The starting design is a 117-residue nanobody that sits against a helix and the neighboring loops of a polyketide cyclase from Nocardioides. Every structure and every effect on binding described here is predicted by computation, and none has been measured.

Target sequence: MVTFTVSVDFAQAPDAVFAYLGDPARRAAWQASLRTVELLTDGPTGVGTAWHDVTWPGVRPRMEITVFEPGVRWAERGTWHGLVVDLTLDFVANGAGTTVRATASTYAPGWRRPLGWGLGLLGPVAARDDLRRAARLLG

Starting nanobody: QLQLVESGGGLVQAGGSMRLSCAASGSISVILEGWHRQAPGKQRELVAAIVIGGFSYDDSVKGRFTISRDNTKNTVYLQMNSLKVEDTAVYYCARLSVIGDDLKPYWGQGTQVTVSS

Predicted starting complex, target first:
Amino acid sequence: MVTFTVSVDFAQAPDAVFAYLGDPARRAAWQASLRTVELLTDGPTGVGTAWHDVTWPGVRPRMEITVFEPGVRWAERGTWHGLVVDLTLDFVANGAGTTVRATASTYAPGWRRPLGWGLGLLGPVAARDDLRRAARLLG
Amino acid sequence: QLQLVESGGGLVQAGGSMRLSCAASGSISVILEGWHRQAPGKQRELVAAIVIGGFSYDDSVKGRFTISRDNTKNTVYLQMNSLKVEDTAVYYCARLSVIGDDLKPYWGQGTQVTVSS
């Protein structure tokens, strides 16, 4: 299991930032690797809301919300062929704006364990770039 | 299709050295490549691996074995030094590739390494 943390500042208040980042339908706008999302569940967004992240190369991990605390904390679990990524977003007020702290933990079973290490090395750059893109789009 | 061809195995005395090679024929995206071994009566175990951003070694071979890659030859090597009788096994190279939404392993046929006392 490999864990990393990145932080990005947003100009908007926590509730506004949470509403933007916590909407699965908007993910493809700010996550560079995503072509689209395919929702798997109906109804209001909350714990148990699930979708596929459809990437440009064609990989389609299943994503599910595991924590949904508006303006405070979002968590999701992504799974793909036994690989697991748990992502938590903490929304911390910073003056009139928000610092988003993204913490990711990766797990890969068996002889695939080194993949978790590789994801942990490259993941911080990708996550920070995506969150900075979201901050620009929201502002 | 990706094909993996191991070479370099054989008989060696304890304390000796040997280098295994794994040449790949074909072009395919690879997210993990490395060496496994299977001793008689045991399960196949990971020995050393290359992944984006680094290297991984089993504790039993750290400091004695080195994995490396020659990008111009599309070949992965395992340099084995200070060999012990317990290193006796069939050594397999392997790659893990992403094809569409699939994660696919590729294995070589194996090469015997025998360490005599």

Residues are numbered sequentially along each chain, without an antibody scheme. The nanobody covers two adjoining patches. In one, target W111 lies among binder L32, H36, A94, L96 and W107, while CDR1 and CDR2 rest against the helix bearing target P114, L115 and L122. In the other, CDR3 meets target R60, W80 and H81, with binder V98 and L103 supplying nonpolar contact and D101 supplying hydrogen bonds. Each trial is built on the best design so far, called the reference, and compared with it.

Trial 1, I31->V + R95->Y, is favored by the calculation and becomes the reference. The shorter valine in CDR1 keeps the contact that isoleucine makes with target L115. In CDR3, position 95 only grazes target W111, whether as arginine or as tyrosine. The contacts do not explain the gain, and neither edit can be credited alone.

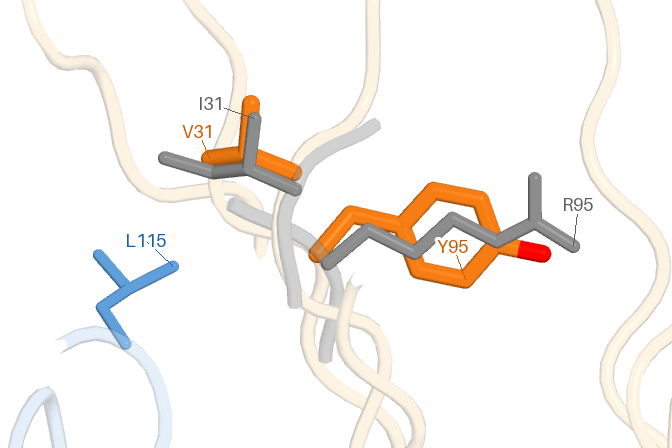
I31->V + R95->Y near target L115, with old side chains in gray, new ones in orange and target residues in blue. Dashes in these pictures mark polar contacts in a single prediction; the text counts only contacts that most of the models share.

In trial 2, D101->R + D102->E, predicted affinity falls sharply. In the reference, binder D101 lies against target R60 and hydrogen-bonds to its backbone and to W80, while its own backbone bonds to target H81. Binder D102 just brushes W80 and H81. The variant has no reliable pose, plausibly in part because arginine cannot accept hydrogen bonds as aspartate does.

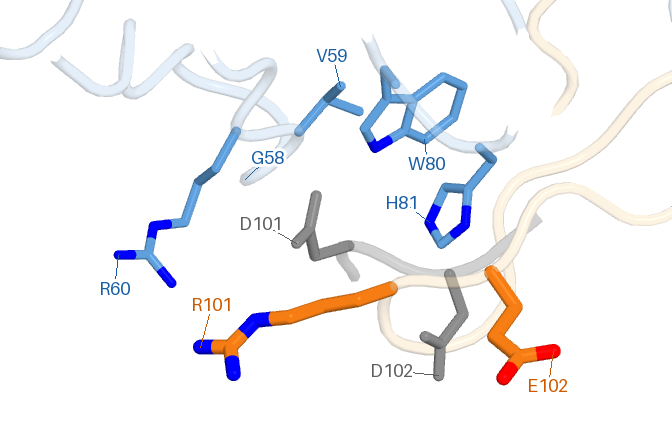
D101->R + D102->E beside target G58, V59, R60, W80 and H81.

Trial 3, D102->N, leaves the nanobody far less likely to bind, by the model. Asparagine is nearly the size of aspartate but uncharged, and with it no dependable complex emerges. The faint contacts of D102 with target W80 and H81 do not account for so large an effect. Its charge may help to shape CDR3 or to attract a site bordered by arginines.

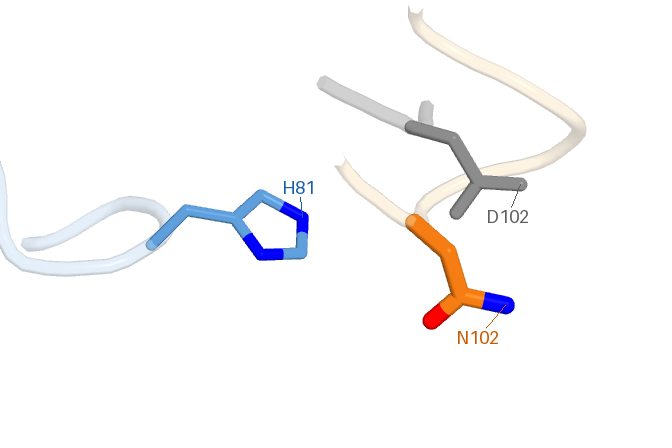
D102->N beside target H81.

Trial 4, D101->M + D102->H, is strongly disfavored by the calculation. Methionine lacks the oxygens with which D101 engages target R60 and W80, and histidine replaces the neighboring acid with a ring. The model cannot place this variant with confidence, which is consistent with a need for short, acidic side chains in this part of CDR3.

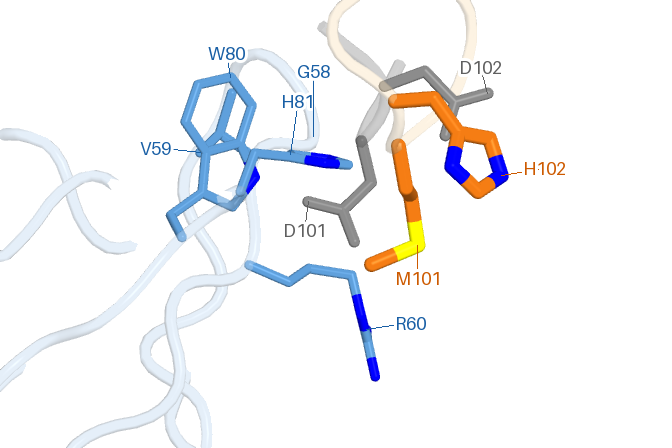
D101->M + D102->H, laid onto the reference pose, with target G58, V59, R60, W80 and H81.

With L96->F + D101->Y + D102->N in trial 5, predicted affinity drops steeply. Binder L96, which touches target W111 and L115, becomes bulkier, and both aspartates facing target W80 and H81 disappear. No trustworthy pose remains. Since D102->N causes a large loss by itself, the result says little about either new aromatic ring.

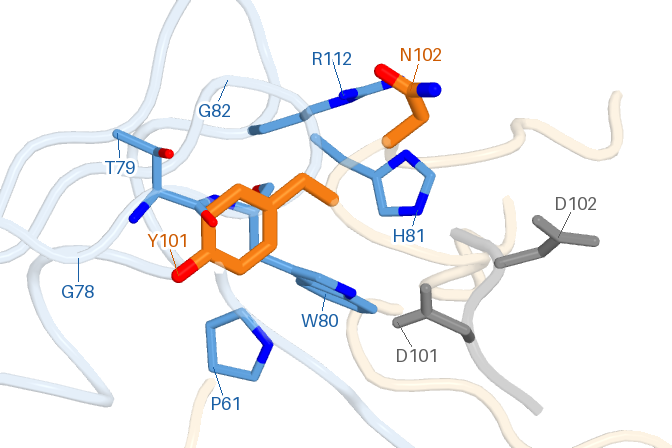
D101->Y + D102->N, superimposed on the reference pose, among target residues including W80, H81 and R112.

Trial 6 combines L32->G + G100->Y + D101->S, and the model finds binding much less likely. Glycine removes the CDR1 side chain that covers target W111, P114 and L115. Tyrosine adds bulk where binder G100 skims target G58 and V59, and serine may be too short to reproduce the bonds of D101. The variant finds no settled position, and any of these changes could contribute.

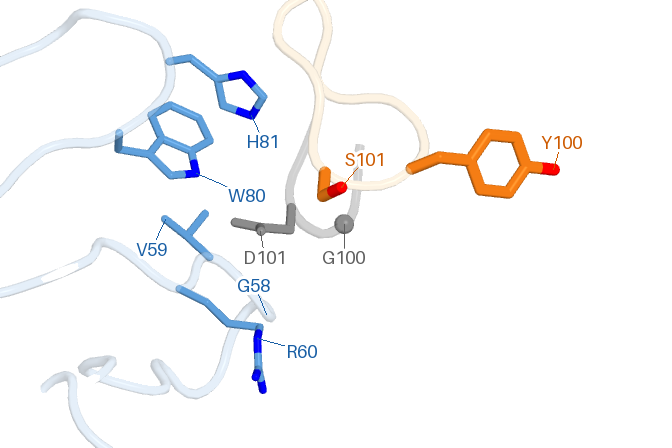
G100->Y + D101->S, laid onto the reference pose, near target G58, V59, R60, W80 and H81.

For trial 7, L32->Y + D101->K, the calculation is heavily unfavorable. Tyrosine enlarges the residue facing the target helix, while lysine puts a positive charge where aspartate meets target R60. Repulsion and lost hydrogen bonds are a reasonable inference, but there is no credible pose to inspect, and the effects of the two edits cannot be separated.

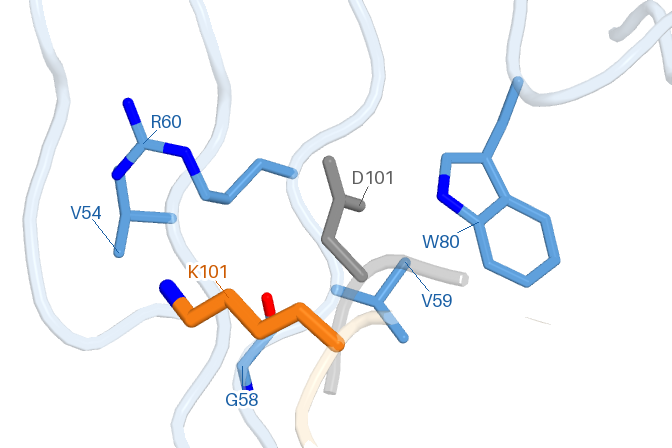
D101->K, overlaid on the reference pose, with target V54, G58, V59, R60 and W80.

Trial 8, S29->P + L32->Y + L96->F, lowers predicted affinity. Position 29 makes no lasting contact before or after. Binder Y32 keeps target P114 but gives up W111 and L115, and F96 keeps W111 but gives up L115. Elsewhere, binder A94 leaves target W111, and L103 trades target R112 for L115. Two large rings introduced together may fit this patch less closely than the leucines do, although an effect of proline on CDR1 is also possible.

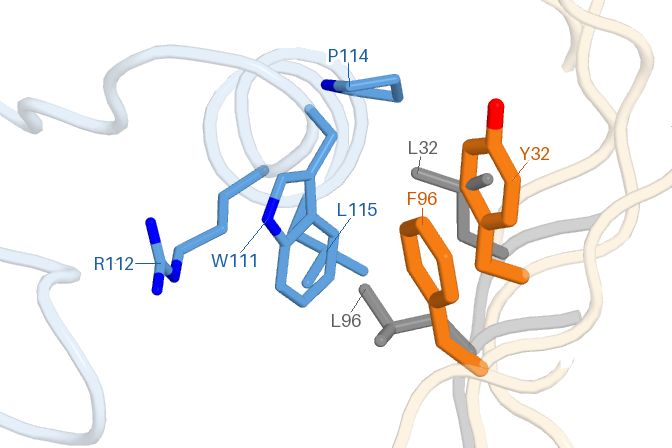
L32->Y + L96->F with target W111, R112, P114 and L115.

Trial 9 makes the single edit Y95->E, which the calculation strongly disfavors. Y95 hardly reaches target W111, yet with glutamate the nanobody has no reliable placement, so direct contacts offer no explanation. Arginine and tyrosine both support a modelled complex, which suggests that a negative charge here may disturb the base of CDR3.

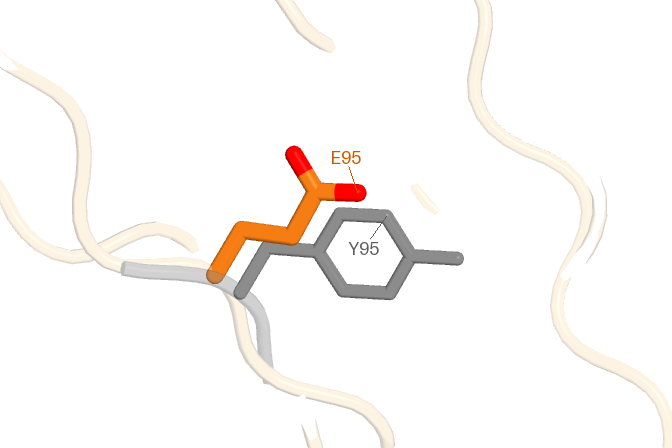
Y95->E, with no target residue close enough to be drawn.

In trial 10, A94->R + Y95->R + L96->G gives a design that the model rates far less likely to bind. A long, charged side chain replaces the small alanine against target W111, and glycine removes the leucine contacts with target W111 and L115. The pose becomes uncertain. Because the starting design already accommodates R95, crowding at 94 or lost packing at 96 seems the likelier cause.

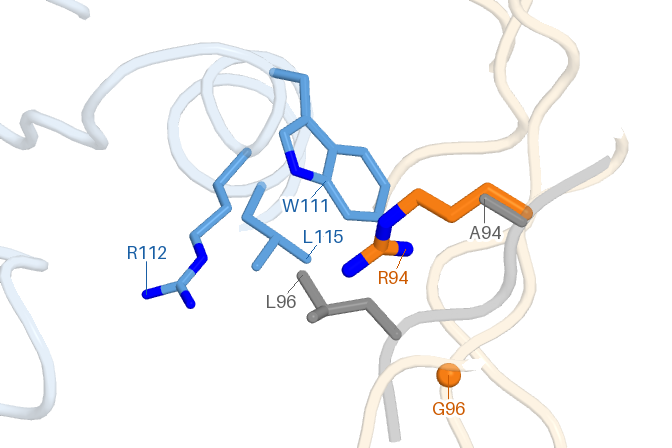
A94->R + L96->G, laid onto the reference pose, beside target W111, R112 and L115.

Trial 11, A94->L + D101->S, brings a large fall in predicted affinity. Leucine preserves the nonpolar character of position 94 but needs more room beside target W111. Serine preserves polarity at 101 but loses the carboxylate directed at target R60 and W80. Both patches are altered at once, and no convincing complex results.

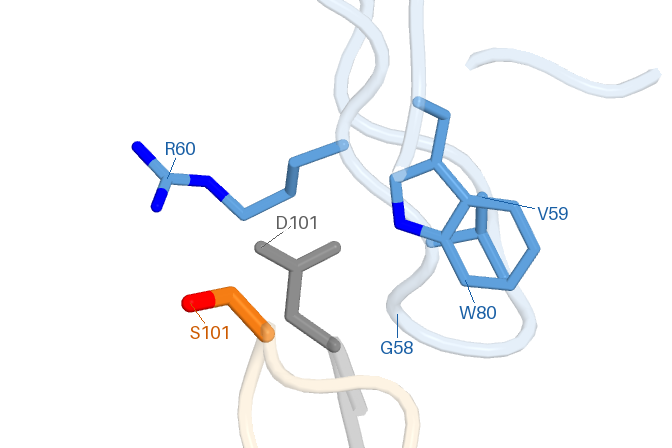
D101->S near target G58, V59, R60 and W80.

With L96->D in trial 12, predicted affinity rises, and the edit is carried into the reference. Aspartate still rests against target W111 and exchanges the contact with L115 for a salt bridge to target R112. That arginine also gains a contact from binder L32 and a hydrogen bond from the backbone of binder L103. Pairing with a charge at the edge of a nonpolar patch appears to be worth more here than the packing it replaces.

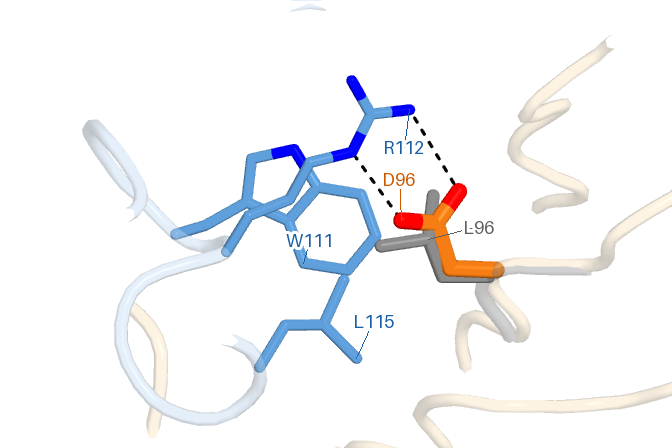
L96->D with target W111, R112 and L115.

Trial 13, D96->M, is disfavored by the calculation. Methionine touches target W111, P114 and L115 but cannot form the salt bridge to R112. Binder L46 gains target R113 and W117, and binder A49 also reaches W117. Meanwhile binder V31 loses target L115, and L32 loses W111 and R112. The new contacts apparently do not make up for the missing charge pair and the reduced involvement of CDR1.

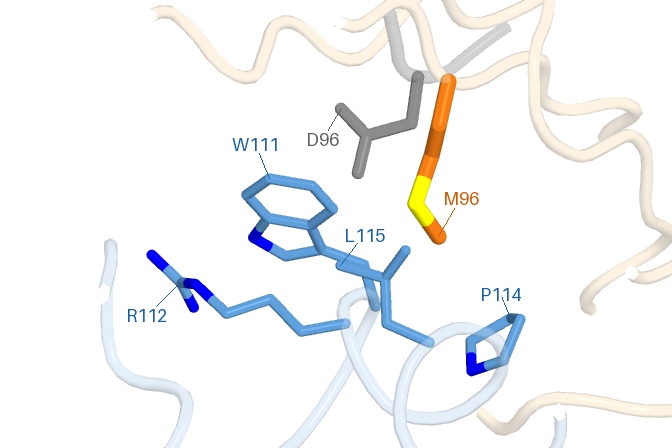
D96->M with target W111, R112, P114 and L115.

Trial 14, F55->T, leaves predicted affinity about the same, and the reference keeps F55. This CDR2 phenylalanine only glances off target W117, and threonine makes no persistent contact. The ring seems to contribute little to recognition despite its size.

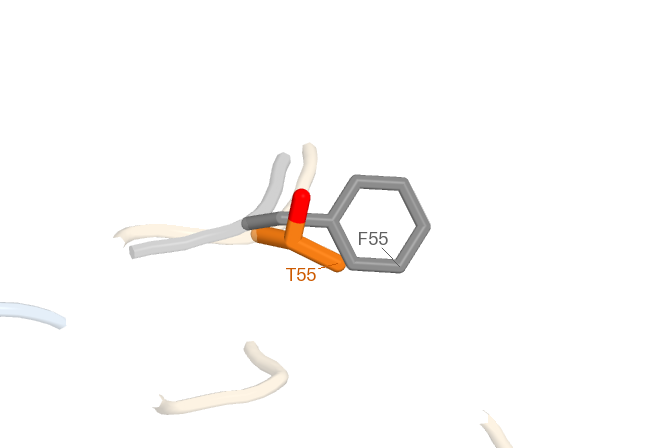
F55->T, with no target residue near enough to appear.

Trial 15, D102->L + L103->Y + P105->N, makes binding far less likely, by the model. In the reference, binder L103 lies against target W80, H81 and R112, linking the two patches, and P105 touches target W111. The edits enlarge that link, release the backbone constraint of proline and remove the charge at 102. No secure pose is found, and trial 3 suggests that losing D102 could be enough.

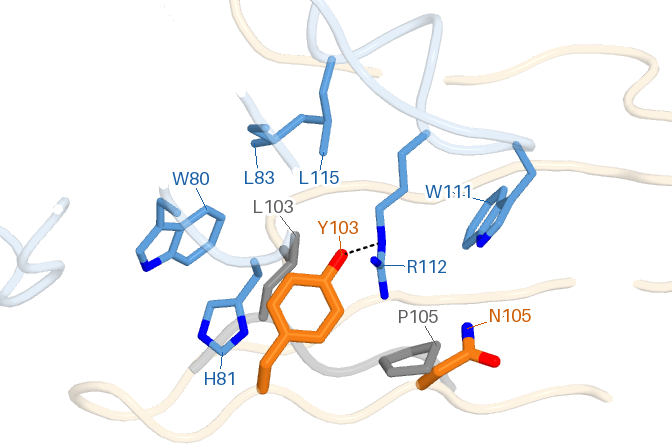
L103->Y + P105->N among target W80, H81, L83, W111, R112 and L115.

Trial 16, V31->I + L32->Y + S56->M, is strongly favored by the calculation and becomes the reference. The restored I31 stays on target L115. Y32 retains the contacts with target W111, P114 and L115, loses R112, and adds a hydrogen bond to the backbone of W111. In CDR2, M56 keeps target P114 and extends to W117. The backbone bond from binder L103 to target R112 is lost.

The new hydrogen bond and the longer nonpolar reach are plausible sources of the gain, though no edit is isolated. Y32 also appears in the disfavored trials 7 and 8, so its value may depend on its company. Here D101 is intact, and position 96 holds a small aspartate.

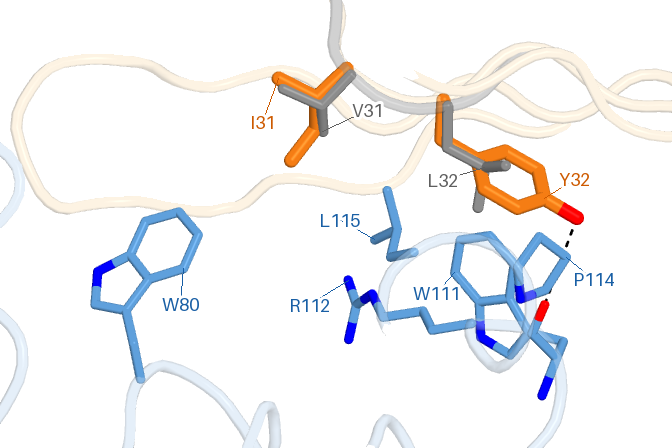
V31->I + L32->Y with target W80, W111, R112, P114 and L115.

In trial 17, G100->V, predicted affinity falls greatly. Binder G100 makes only fleeting contact with target P57, G58 and V59, and the valine variant cannot be positioned reliably. Glycine may permit a backbone turn or a close approach that larger residues prevent, an inference that also fits the tyrosine tried here in trial 6.

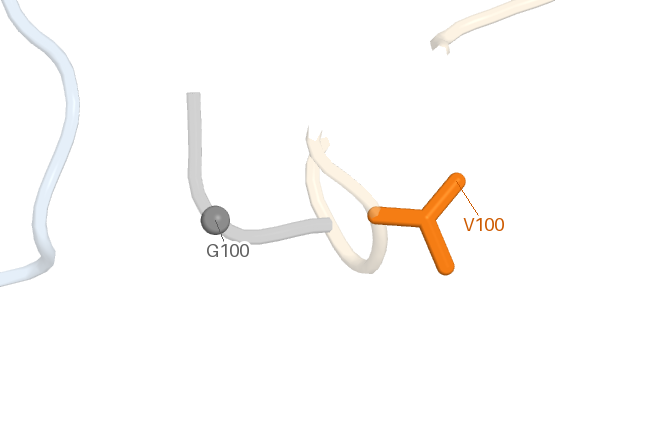
G100->V, laid onto the reference pose, with no target residue close enough to be drawn.

The best design overall is that of trial 16, which differs from the start by L32->Y + S56->M + R95->Y + L96->D. By the model it is far more likely to bind than the starting nanobody, and its interface is predicted with confidence.

Final nanobody: QLQLVESGGGLVQAGGSMRLSCAASGSISVIYEGWHRQAPGKQRELVAAIVIGGFMYDDSVKGRFTISRDNTKNTVYLQMNSLKVEDTAVYYCAYDSVIGDDLKPYWGQGTQVTVSS

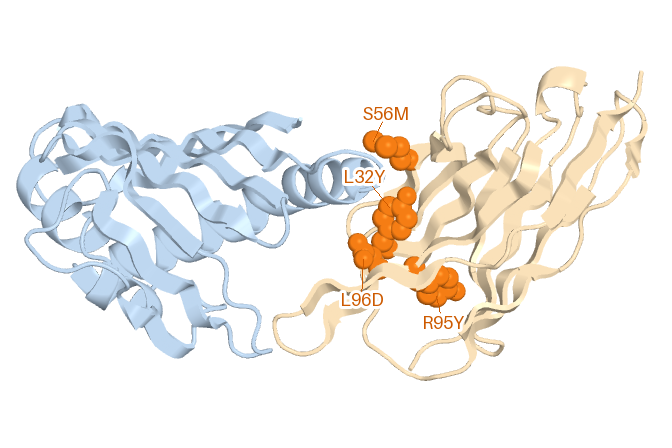
The whole final complex, with the target in pale blue, the binder in pale orange and the side chains that differ from the start as orange spheres.

Against this target, the predictions favor a binder that covers the exposed nonpolar surface and meets the polar groups along its edge. Binder H36, P105 and W107 surround target W111, while nonpolar side chains at binder positions 31, 46, 49, 51, 52 and 56 cover the helix face formed by target P114, L115, W117 and L122. At binder position 96, an aspartate paired with target R112 is preferred to leucine or methionine. The most favored combination joins it with a tyrosine at 32 that bonds to the target backbone and a methionine at 56 that reaches target W117.

At the patch formed by target R60, W80 and H81, the predictions favor keeping the binder's loop as it is: nonpolar V98 and L103, glycine at 100, and aspartates at 101 and 102. Every variant lacking D101 is strongly disfavored, although each carries other edits too, and the same caution applies to larger residues at 94. The clearest things to avoid are glutamate at 95, valine at 100 and asparagine at 102. Each alone causes a large predicted loss, even though the residue it replaces scarcely meets the target.